Replacements in a minibinder against bacterial ribosome-binding factor A

Target, ribosome-binding factor A: MSRDFKRTDRISAELQKELAELIREEIKDKALGMVTVQEARVVRDLSQAKVFFTTLGASFSHQESAKHLNQVAGHLRWLLGQRMKIRTVPKLQFVYDISVEQGEHLSNLIEEAVTEKQT

Starting binder: SYEMLRMNVGGMNAAMTSILRAFLSGKMSFAEVIEELIRQARKIFGPDSREYKDMRAIVLRYKALGAERPSRELIVELARELHDYLMRRIREQ

In silico complex, binder last:
Amino acid sequence: MSRDFKRTDRISAELQKELAELIREEIKDKALGMVTVQEARVVRDLSQAKVFFTTLGASFSHQESAKHLNQVAGHLRWLLGQRMKIRTVPKLQFVYDISVEQGEHLSNLIEEAVTEKQT
Amino acid sequence: SYEMLRMNVGGMNAAMTSILRAFLSGKMSFAEVIEELIRQARKIFGPDSREYKDMRAIVLRYKALGAERPSRELIVELARELHDYLMRRIREQ
């Protein structure tokens, strides 16, 4: 229980870091804008990972962005296998992170409301 | 599921943004914000969810604080606390 939790946390964190680097190096489609990997979450048996991401300056919709990244997920997984020292690289599923995007919008509005009162 | 939670948090943050904007523009009263926050949390998370129960408890505490002195500051702080709660729920899963 606790040992599997610590192992999957370490792999999830490493996966997030390596994917962020790979996406910056390999993904050149301007329609995606700047892709930020917000979290990678690996299942306990390491077979799958959900990769939560946001975009900045994208002309793609959230659905189009996820579709595009999922179309290249196999290629990204192959490249991860050459960078990470794990026996099995999880299959990747990219999910647009609406929680982070909407949370930032709300946080910005709260900050504006505080600042406006003081000025 | 974790993906569903994350999507519902996104929806709730969007709803709270709309509510806060309506309040700050004078289109909603303090009491209307309280009721709409509870309604949206129930709609998005469901009445039996941990998220709805936790958010309702937070909102009702601010309703009580504003019973004699409703204020803009109370609504802004309520929004901040609900936002922090939702983002923490994601991190804890």

All structures and binding outcomes here are computed predictions, not measurements.

Trial 1. With N13F, T17S and V76I, the binder's predicted affinity rises. On binder helix 1, F13 gives up a hydrogen bond to the target's S99 backbone but lies across target S99, Q102, G103 and L106. Glycine has no side chain, so G103 plausibly leaves room for a ring. Binder S17 remains peripheral, and I76 on helix 4 meets target A113. Binder R80 trades target I110 for a salt bridge with E111, and binder L24 leaves target L109. The individual contributions are unresolved, and all three replacements enter the working design.

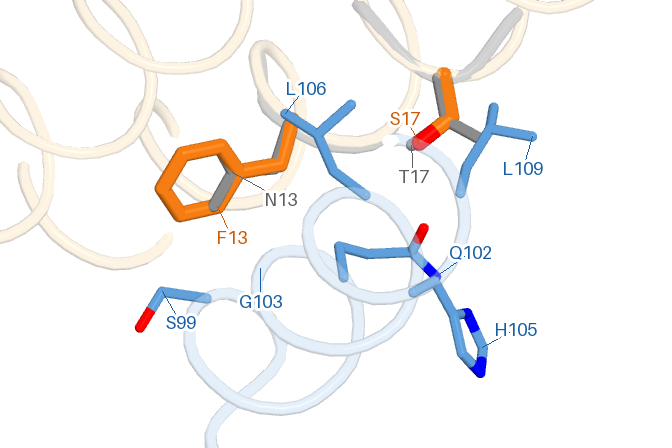
N13F and T17S, with old side chains gray, new ones orange, and target S99, Q102, G103, H105, L106 and L109 blue. The close-ups each come from a single predicted structure, whose polar contacts are dashed; the discussion ignores those that don't recur across predictions.

Trial 2. Relative to the working design, Y2N gives a better predicted binder. The tyrosine hydrogen-bonds to target E39 and rests against R41 and F52 on the target's strands, whereas asparagine touches only R41 and hydrogen-bonds to it. Binder R6 now sits near the like-charged target R41, and binder A14 loses target Q102. These contacts do not readily explain the gain. Y2N is kept.

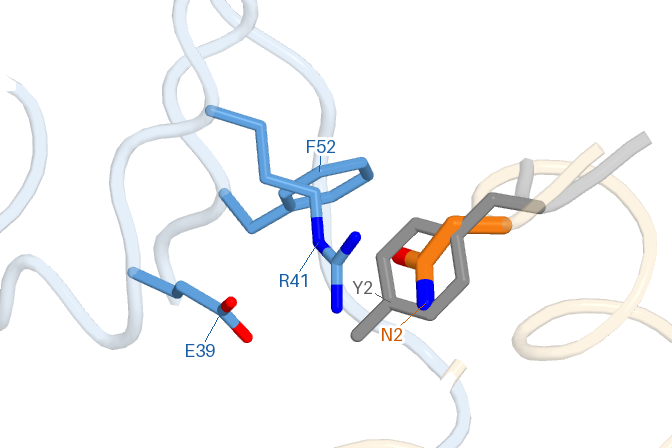
Y2N beside target E39, R41 and F52.

Trial 3. Together, E3R, F13V and L20A greatly destabilize the modelled complex. No reliable binding arrangement emerges, so only the old contacts offer clues. Binder E3 pairs with target K50, which arginine would probably repel. Shrinking binder F13 and L20 would also strip hydrophobic cover from the target helix around L106, L109 and I110. The working design stands.

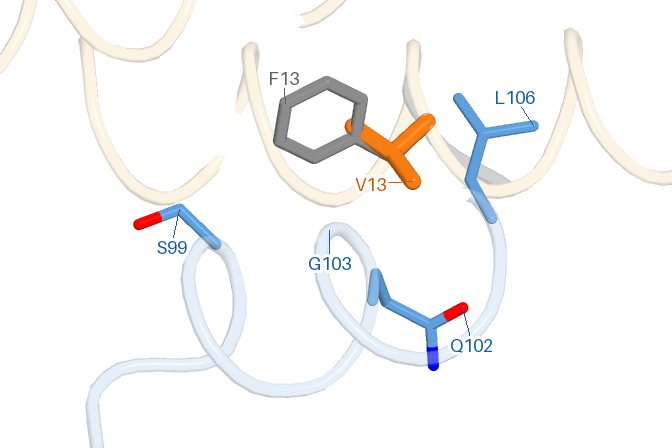
F13V laid onto the earlier design's pose, with target S99, Q102, G103 and L106.

Trial 4. Once R6N, F13S and R91E are made, the predicted interaction is severely undermined, and the binder cannot be placed with confidence. Binder R6 forms salt bridges with target E39 and D97, which neutral asparagine cannot do, and serine lacks the broad surface of binder F13. Binder R91 only grazes target R41, so the first two replacements are the likelier causes. None is kept.

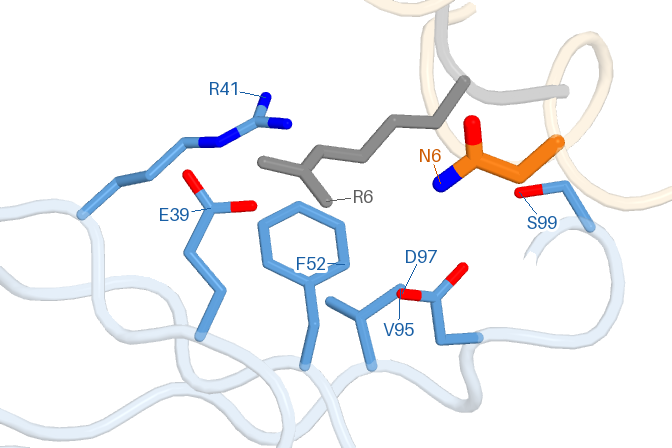
R6N with target E39, R41, F52, V95, D97 and S99.

Trial 5. With R6Y in place, predicted binding is far weaker than for the working design. Tyrosine still lies against target F52 but loses the salt bridges to E39 and D97 and the contact with S99, while binder N2 slips off target R41. This lone replacement suggests that bulk cannot substitute for positive charge here. R6 stays.

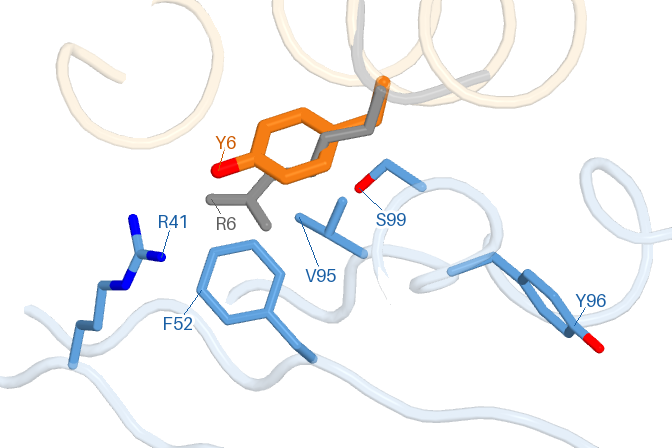
R6Y, with the old binder laid onto the new pose, near target R41, F52, V95, Y96 and S99.

Trial 6. The model suggests that R80H leaves affinity about where it was. In the working design, binder R80 on helix 4 now rests on target I110, which the shorter histidine only brushes. That contact appears to contribute little, and R80 is retained.

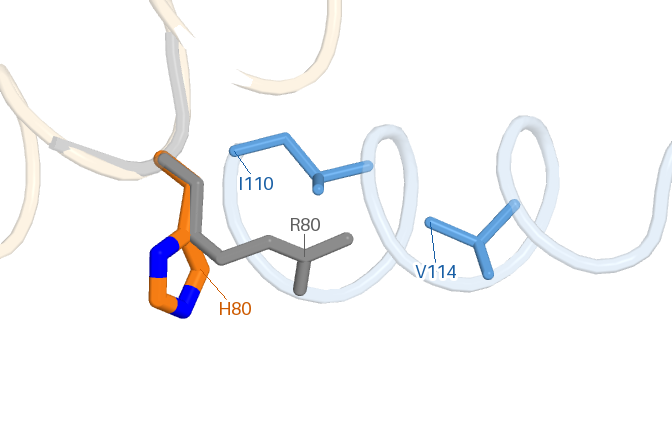
R80H near target I110 and V114.

Trial 7. With F13W and R72F, predicted affinity falls sharply. Binder W13 keeps target S99, Q102 and G103 but misses L106, so the larger ring may fit less well. Binder F72 swaps a hydrogen bond to the target's A113 backbone for packing against A113 and K117. Binder I76 shifts from target A113 to V114, and binder E3 and V9 lose target V95 and S99, respectively. Either replacement could be responsible, and both are dropped.

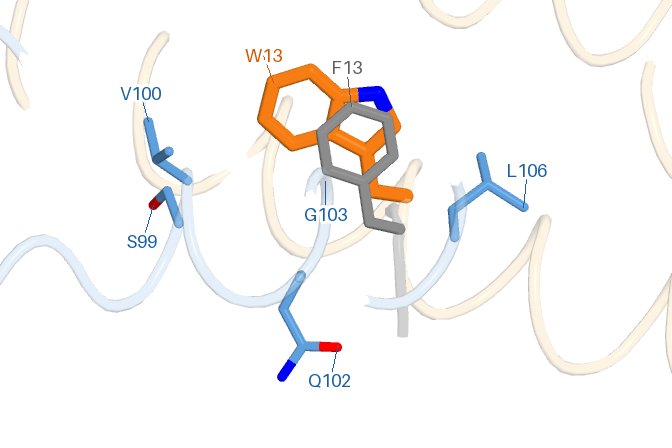
F13W against target S99, V100, Q102, G103 and L106.

Trial 8. Relative to the working design, F30M and E68P give a roughly equivalent predicted binder. Position 30 lies in binder helix 2 and position 68 in a loop. Neither makes lasting contact with the target before or after, which fits the outcome. Neither replacement is adopted.

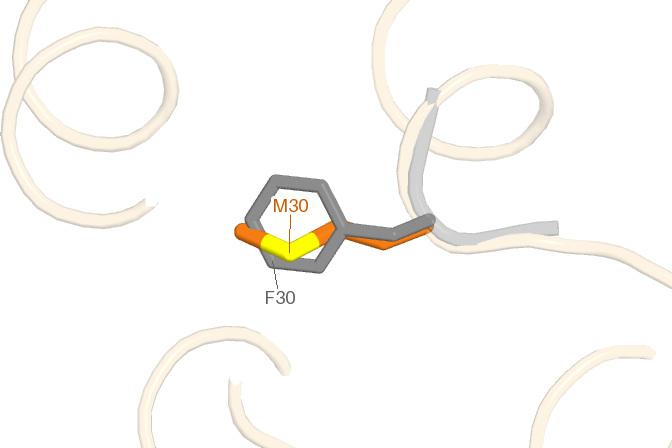
F30M, with no target residue close enough to draw.

Trial 9. The combination of F13L, M16V and R80K destabilizes the modelled complex. Binder L13 holds target S99, Q102 and G103 but, like tryptophan, loses L106. Binder V16 still touches target L106, K80 still touches target I110, and A14 regains target Q102. The reduced coverage at position 13 is a plausible cause, though it is not isolated. The working design is unchanged.

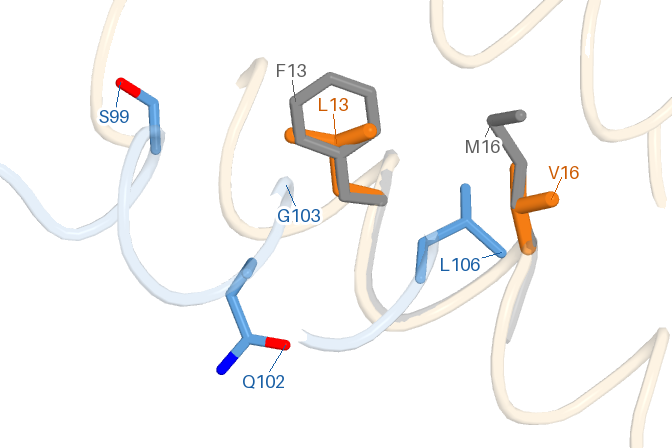
F13L and M16V with target S99, Q102, G103 and L106.

Trial 10. Once G66L is made, the predicted interaction is essentially preserved. Neither glycine nor leucine at this position in binder helix 3 engages the target consistently, so the added hydrophobic surface presumably has nothing there to bind. G66 stays.

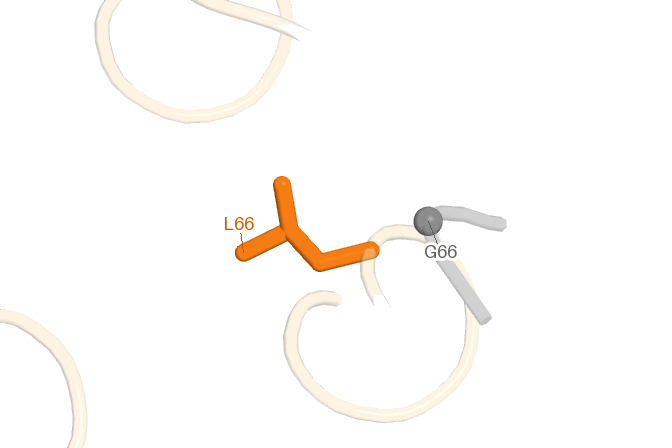
G66L, with no target residue within drawing range.

Trial 11. With R6N and A79V in place, predicted binding is much weaker. Binder N6 hydrogen-bonds to target D97 and S99 but loses the salt bridges and the packing on F52. Binder V79 adds target L106 to its contact with I110, and binder E3 packs against target K50. Read alongside R6Y, this suggests that neutral hydrogen bonds cannot replace arginine's charge pairing. The pair is discarded.

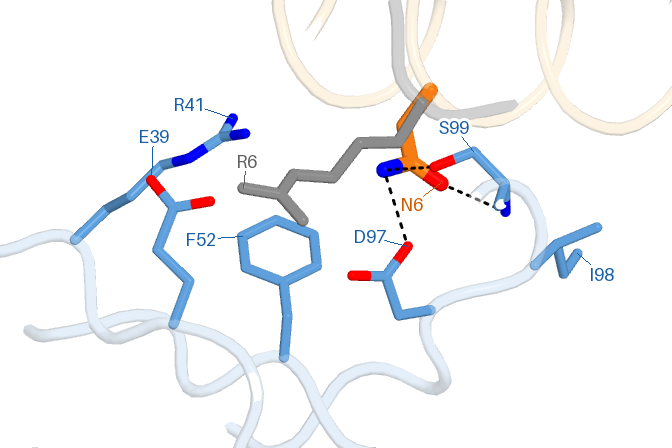
R6N among target E39, R41, F52, D97, I98 and S99.

Trial 12. The model suggests that E68P with A79V leaves affinity largely unchanged. Binder P68 stays clear of the target, and V79 again reaches target L106 as well as I110, with no evident benefit. Since valine is tolerated here, R6N probably caused the loss in trial 11. The working design stays as it is.

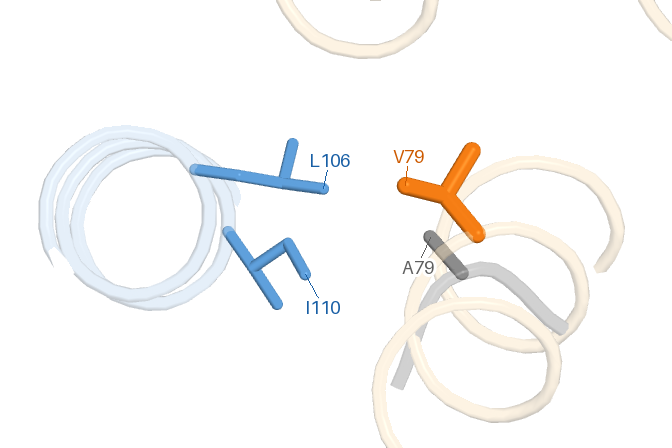
A79V beside target L106 and I110.

Trial 13. With E3A, R6V and M87V, predicted affinity falls steeply. Binder A3 and V6 keep some packing, against target V95, F52 and D97, but the salt bridges to K50, E39 and D97 disappear. Binder position 87 loses only a faint touch on target V100. The missing charge pairs are the likeliest explanation, and nothing is carried forward.

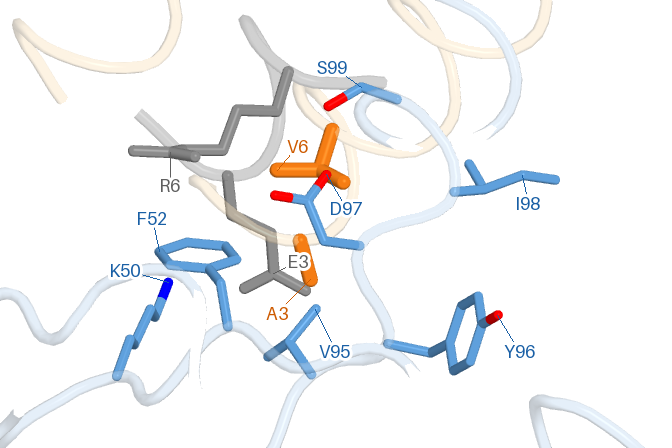
R6V and E3A near target K50, F52, V95, D97 and S99.

Trial 14. Relative to the working design, N2D, H83Y and M87D make a poorer predicted binder. Binder D2 gains a salt bridge with target R41 and touches F52. Binder Y83 loses histidine's hydrogen bond to the target's G103 backbone while extending its packing to S107. Binder D87 has no lasting target contact, and binder A14 picks up target Q102. The contacts do not single out a cause, but a new salt bridge evidently guarantees no overall gain. All three are dropped.

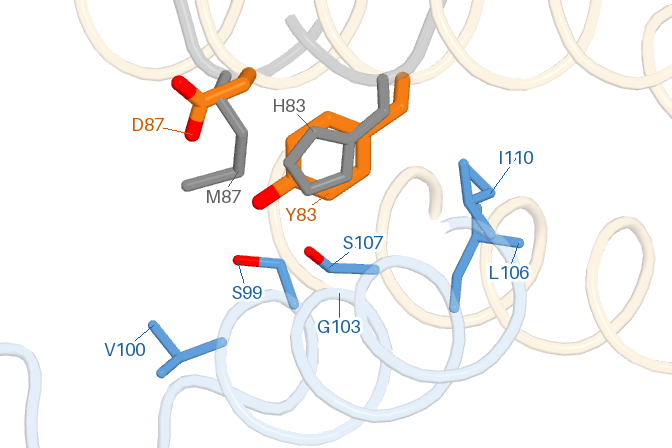
H83Y and M87D near target V100, G103, L106, S107 and I110.

Trial 15. R72L together with A79V stabilizes the modelled complex. Binder L72 gives up the hydrogen bond to the target's A113 backbone and lies against K117, whose long hydrocarbon stem can suit leucine. Binder V79 spans target L106 and I110, I76 gains target V114, and H83 loses its hydrogen bond to target G103. Because A79V brought no gain in trial 12, R72L probably drives the improvement, perhaps in concert with valine. Both join the working design.

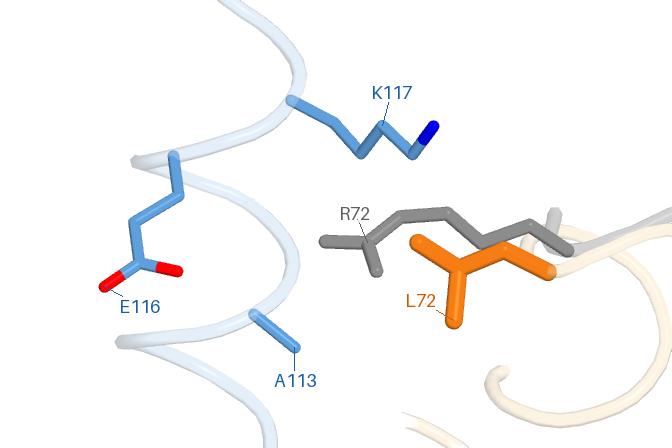
R72L beside target A113, E116 and K117.

Trial 16. Once R6L is made, the predicted interaction is badly undermined, and no dependable binding arrangement is found. Leucine suits a helix but cannot form the salt bridges that binder R6 makes with target E39 and D97. As with tyrosine, asparagine and valine, the missing charge is the probable reason. R6 stays.

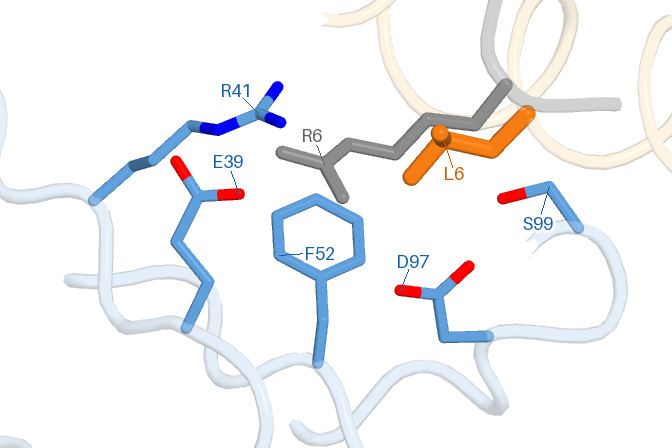
R6L with target E39, R41, F52, D97 and S99.

Trial 17. With E3M, S17Y and Q93E in place, predicted binding is far weaker. Binder M3 only skims target K50, without a salt bridge. Binder Y17 packs against target H105, L106 and L109, but binder F13 loses L106, possibly through crowding. The backbone of binder E93 still hydrogen-bonds to target R41. Binder L24 regains target L109 and H83 its hydrogen bond to target G103, yet these do not offset the losses. The set is discarded.

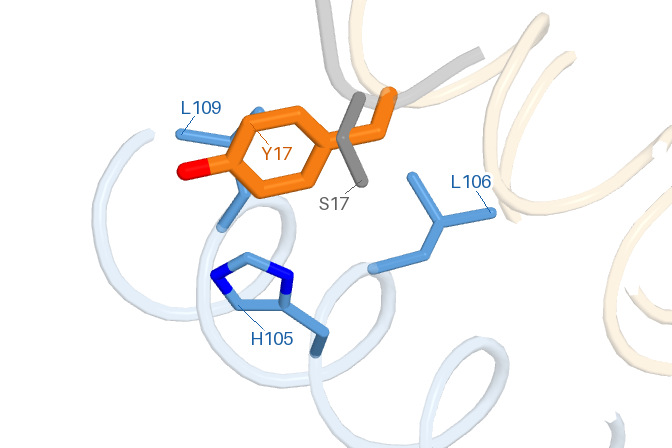
S17Y against target H105, L106 and L109.

Trial 18. The model suggests that E3Y, L72I and R80Y leave affinity much lower than before. Binder Y3 lies on target F52 and V95 but cannot pair by charge with K50. Binder I72 loses target K117, while Y80 keeps target I110. The backbone hydrogen bond from binder I90 to target R41 disappears, and that from binder H83 to target G103 returns. Both ends of the interface lose something, so the cause is unresolved. None is kept.

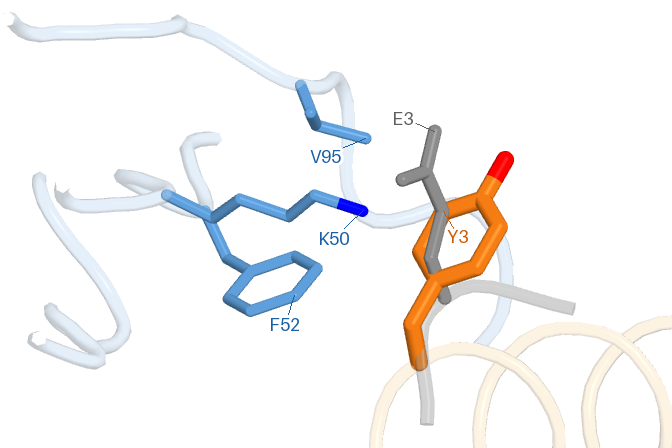
E3Y beside target K50, F52 and V95.

Trial 19. With E3N and F13L, predicted affinity drops markedly. Binder N3 makes only glancing contact with target K50, F52 and V95, and L13 keeps target Q102 and G103 but loses S99 and L106. Binder H83 again recovers its hydrogen bond to target G103. The lost salt bridge and the smaller hydrophobic footprint may both contribute, and neither replacement is adopted.

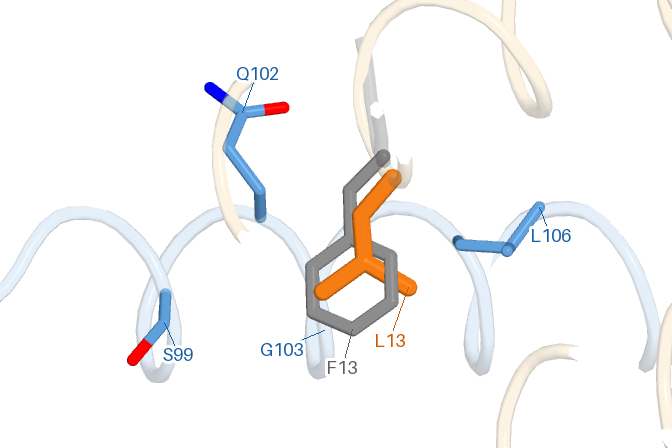
F13L with target S99, Q102, G103 and L106.

The best design is the working design from trial 15, carrying Y2N, N13F, T17S, R72L, V76I and A79V. It is predicted to bind far better than the starting binder, through a confidently modelled interface.

Final binder: SNEMLRMNVGGMFAAMSSILRAFLSGKMSFAEVIEELIRQARKIFGPDSREYKDMRAIVLRYKALGAERPSLELIIELVRELHDYLMRRIREQ

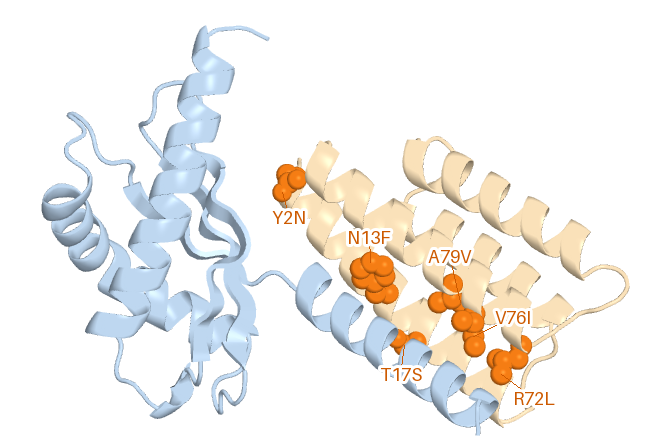
The final complex, with the target pale blue, the binder pale orange, and side chains that differ from the start as orange spheres.

The predictions favor matched charges at the target's strands and the adjoining loop. The clearest case is arginine at binder position 6, pairing with target E39 and D97, since both lone replacements there sharply weaken predicted binding. Glutamate at binder position 3 appears similarly valuable opposite target K50, although it is never changed alone. At binder position 2, beside target R41, asparagine is preferred to tyrosine.

Along the target's helix, the predictions favor well-fitted hydrophobic side chains. Phenylalanine at binder position 13 spans target S99, Q102, G103 and L106, and variants with smaller or larger residues there all fare worse, always alongside other replacements. Binder M16, L20 and V79 cover target L106, L109 and I110, while binder I76 and L72 reach target V114 and K117. The support at position 72 is specific to leucine, as phenylalanine and isoleucine appear only in poorer combinations.

The changes tried away from the interface, at binder positions 30, 66 and 68, make little predicted difference. What the predictions argue against is giving up the charges at binder positions 3 and 6, or the reach of F13 to target L106, in exchange for extra packing or neutral hydrogen bonds.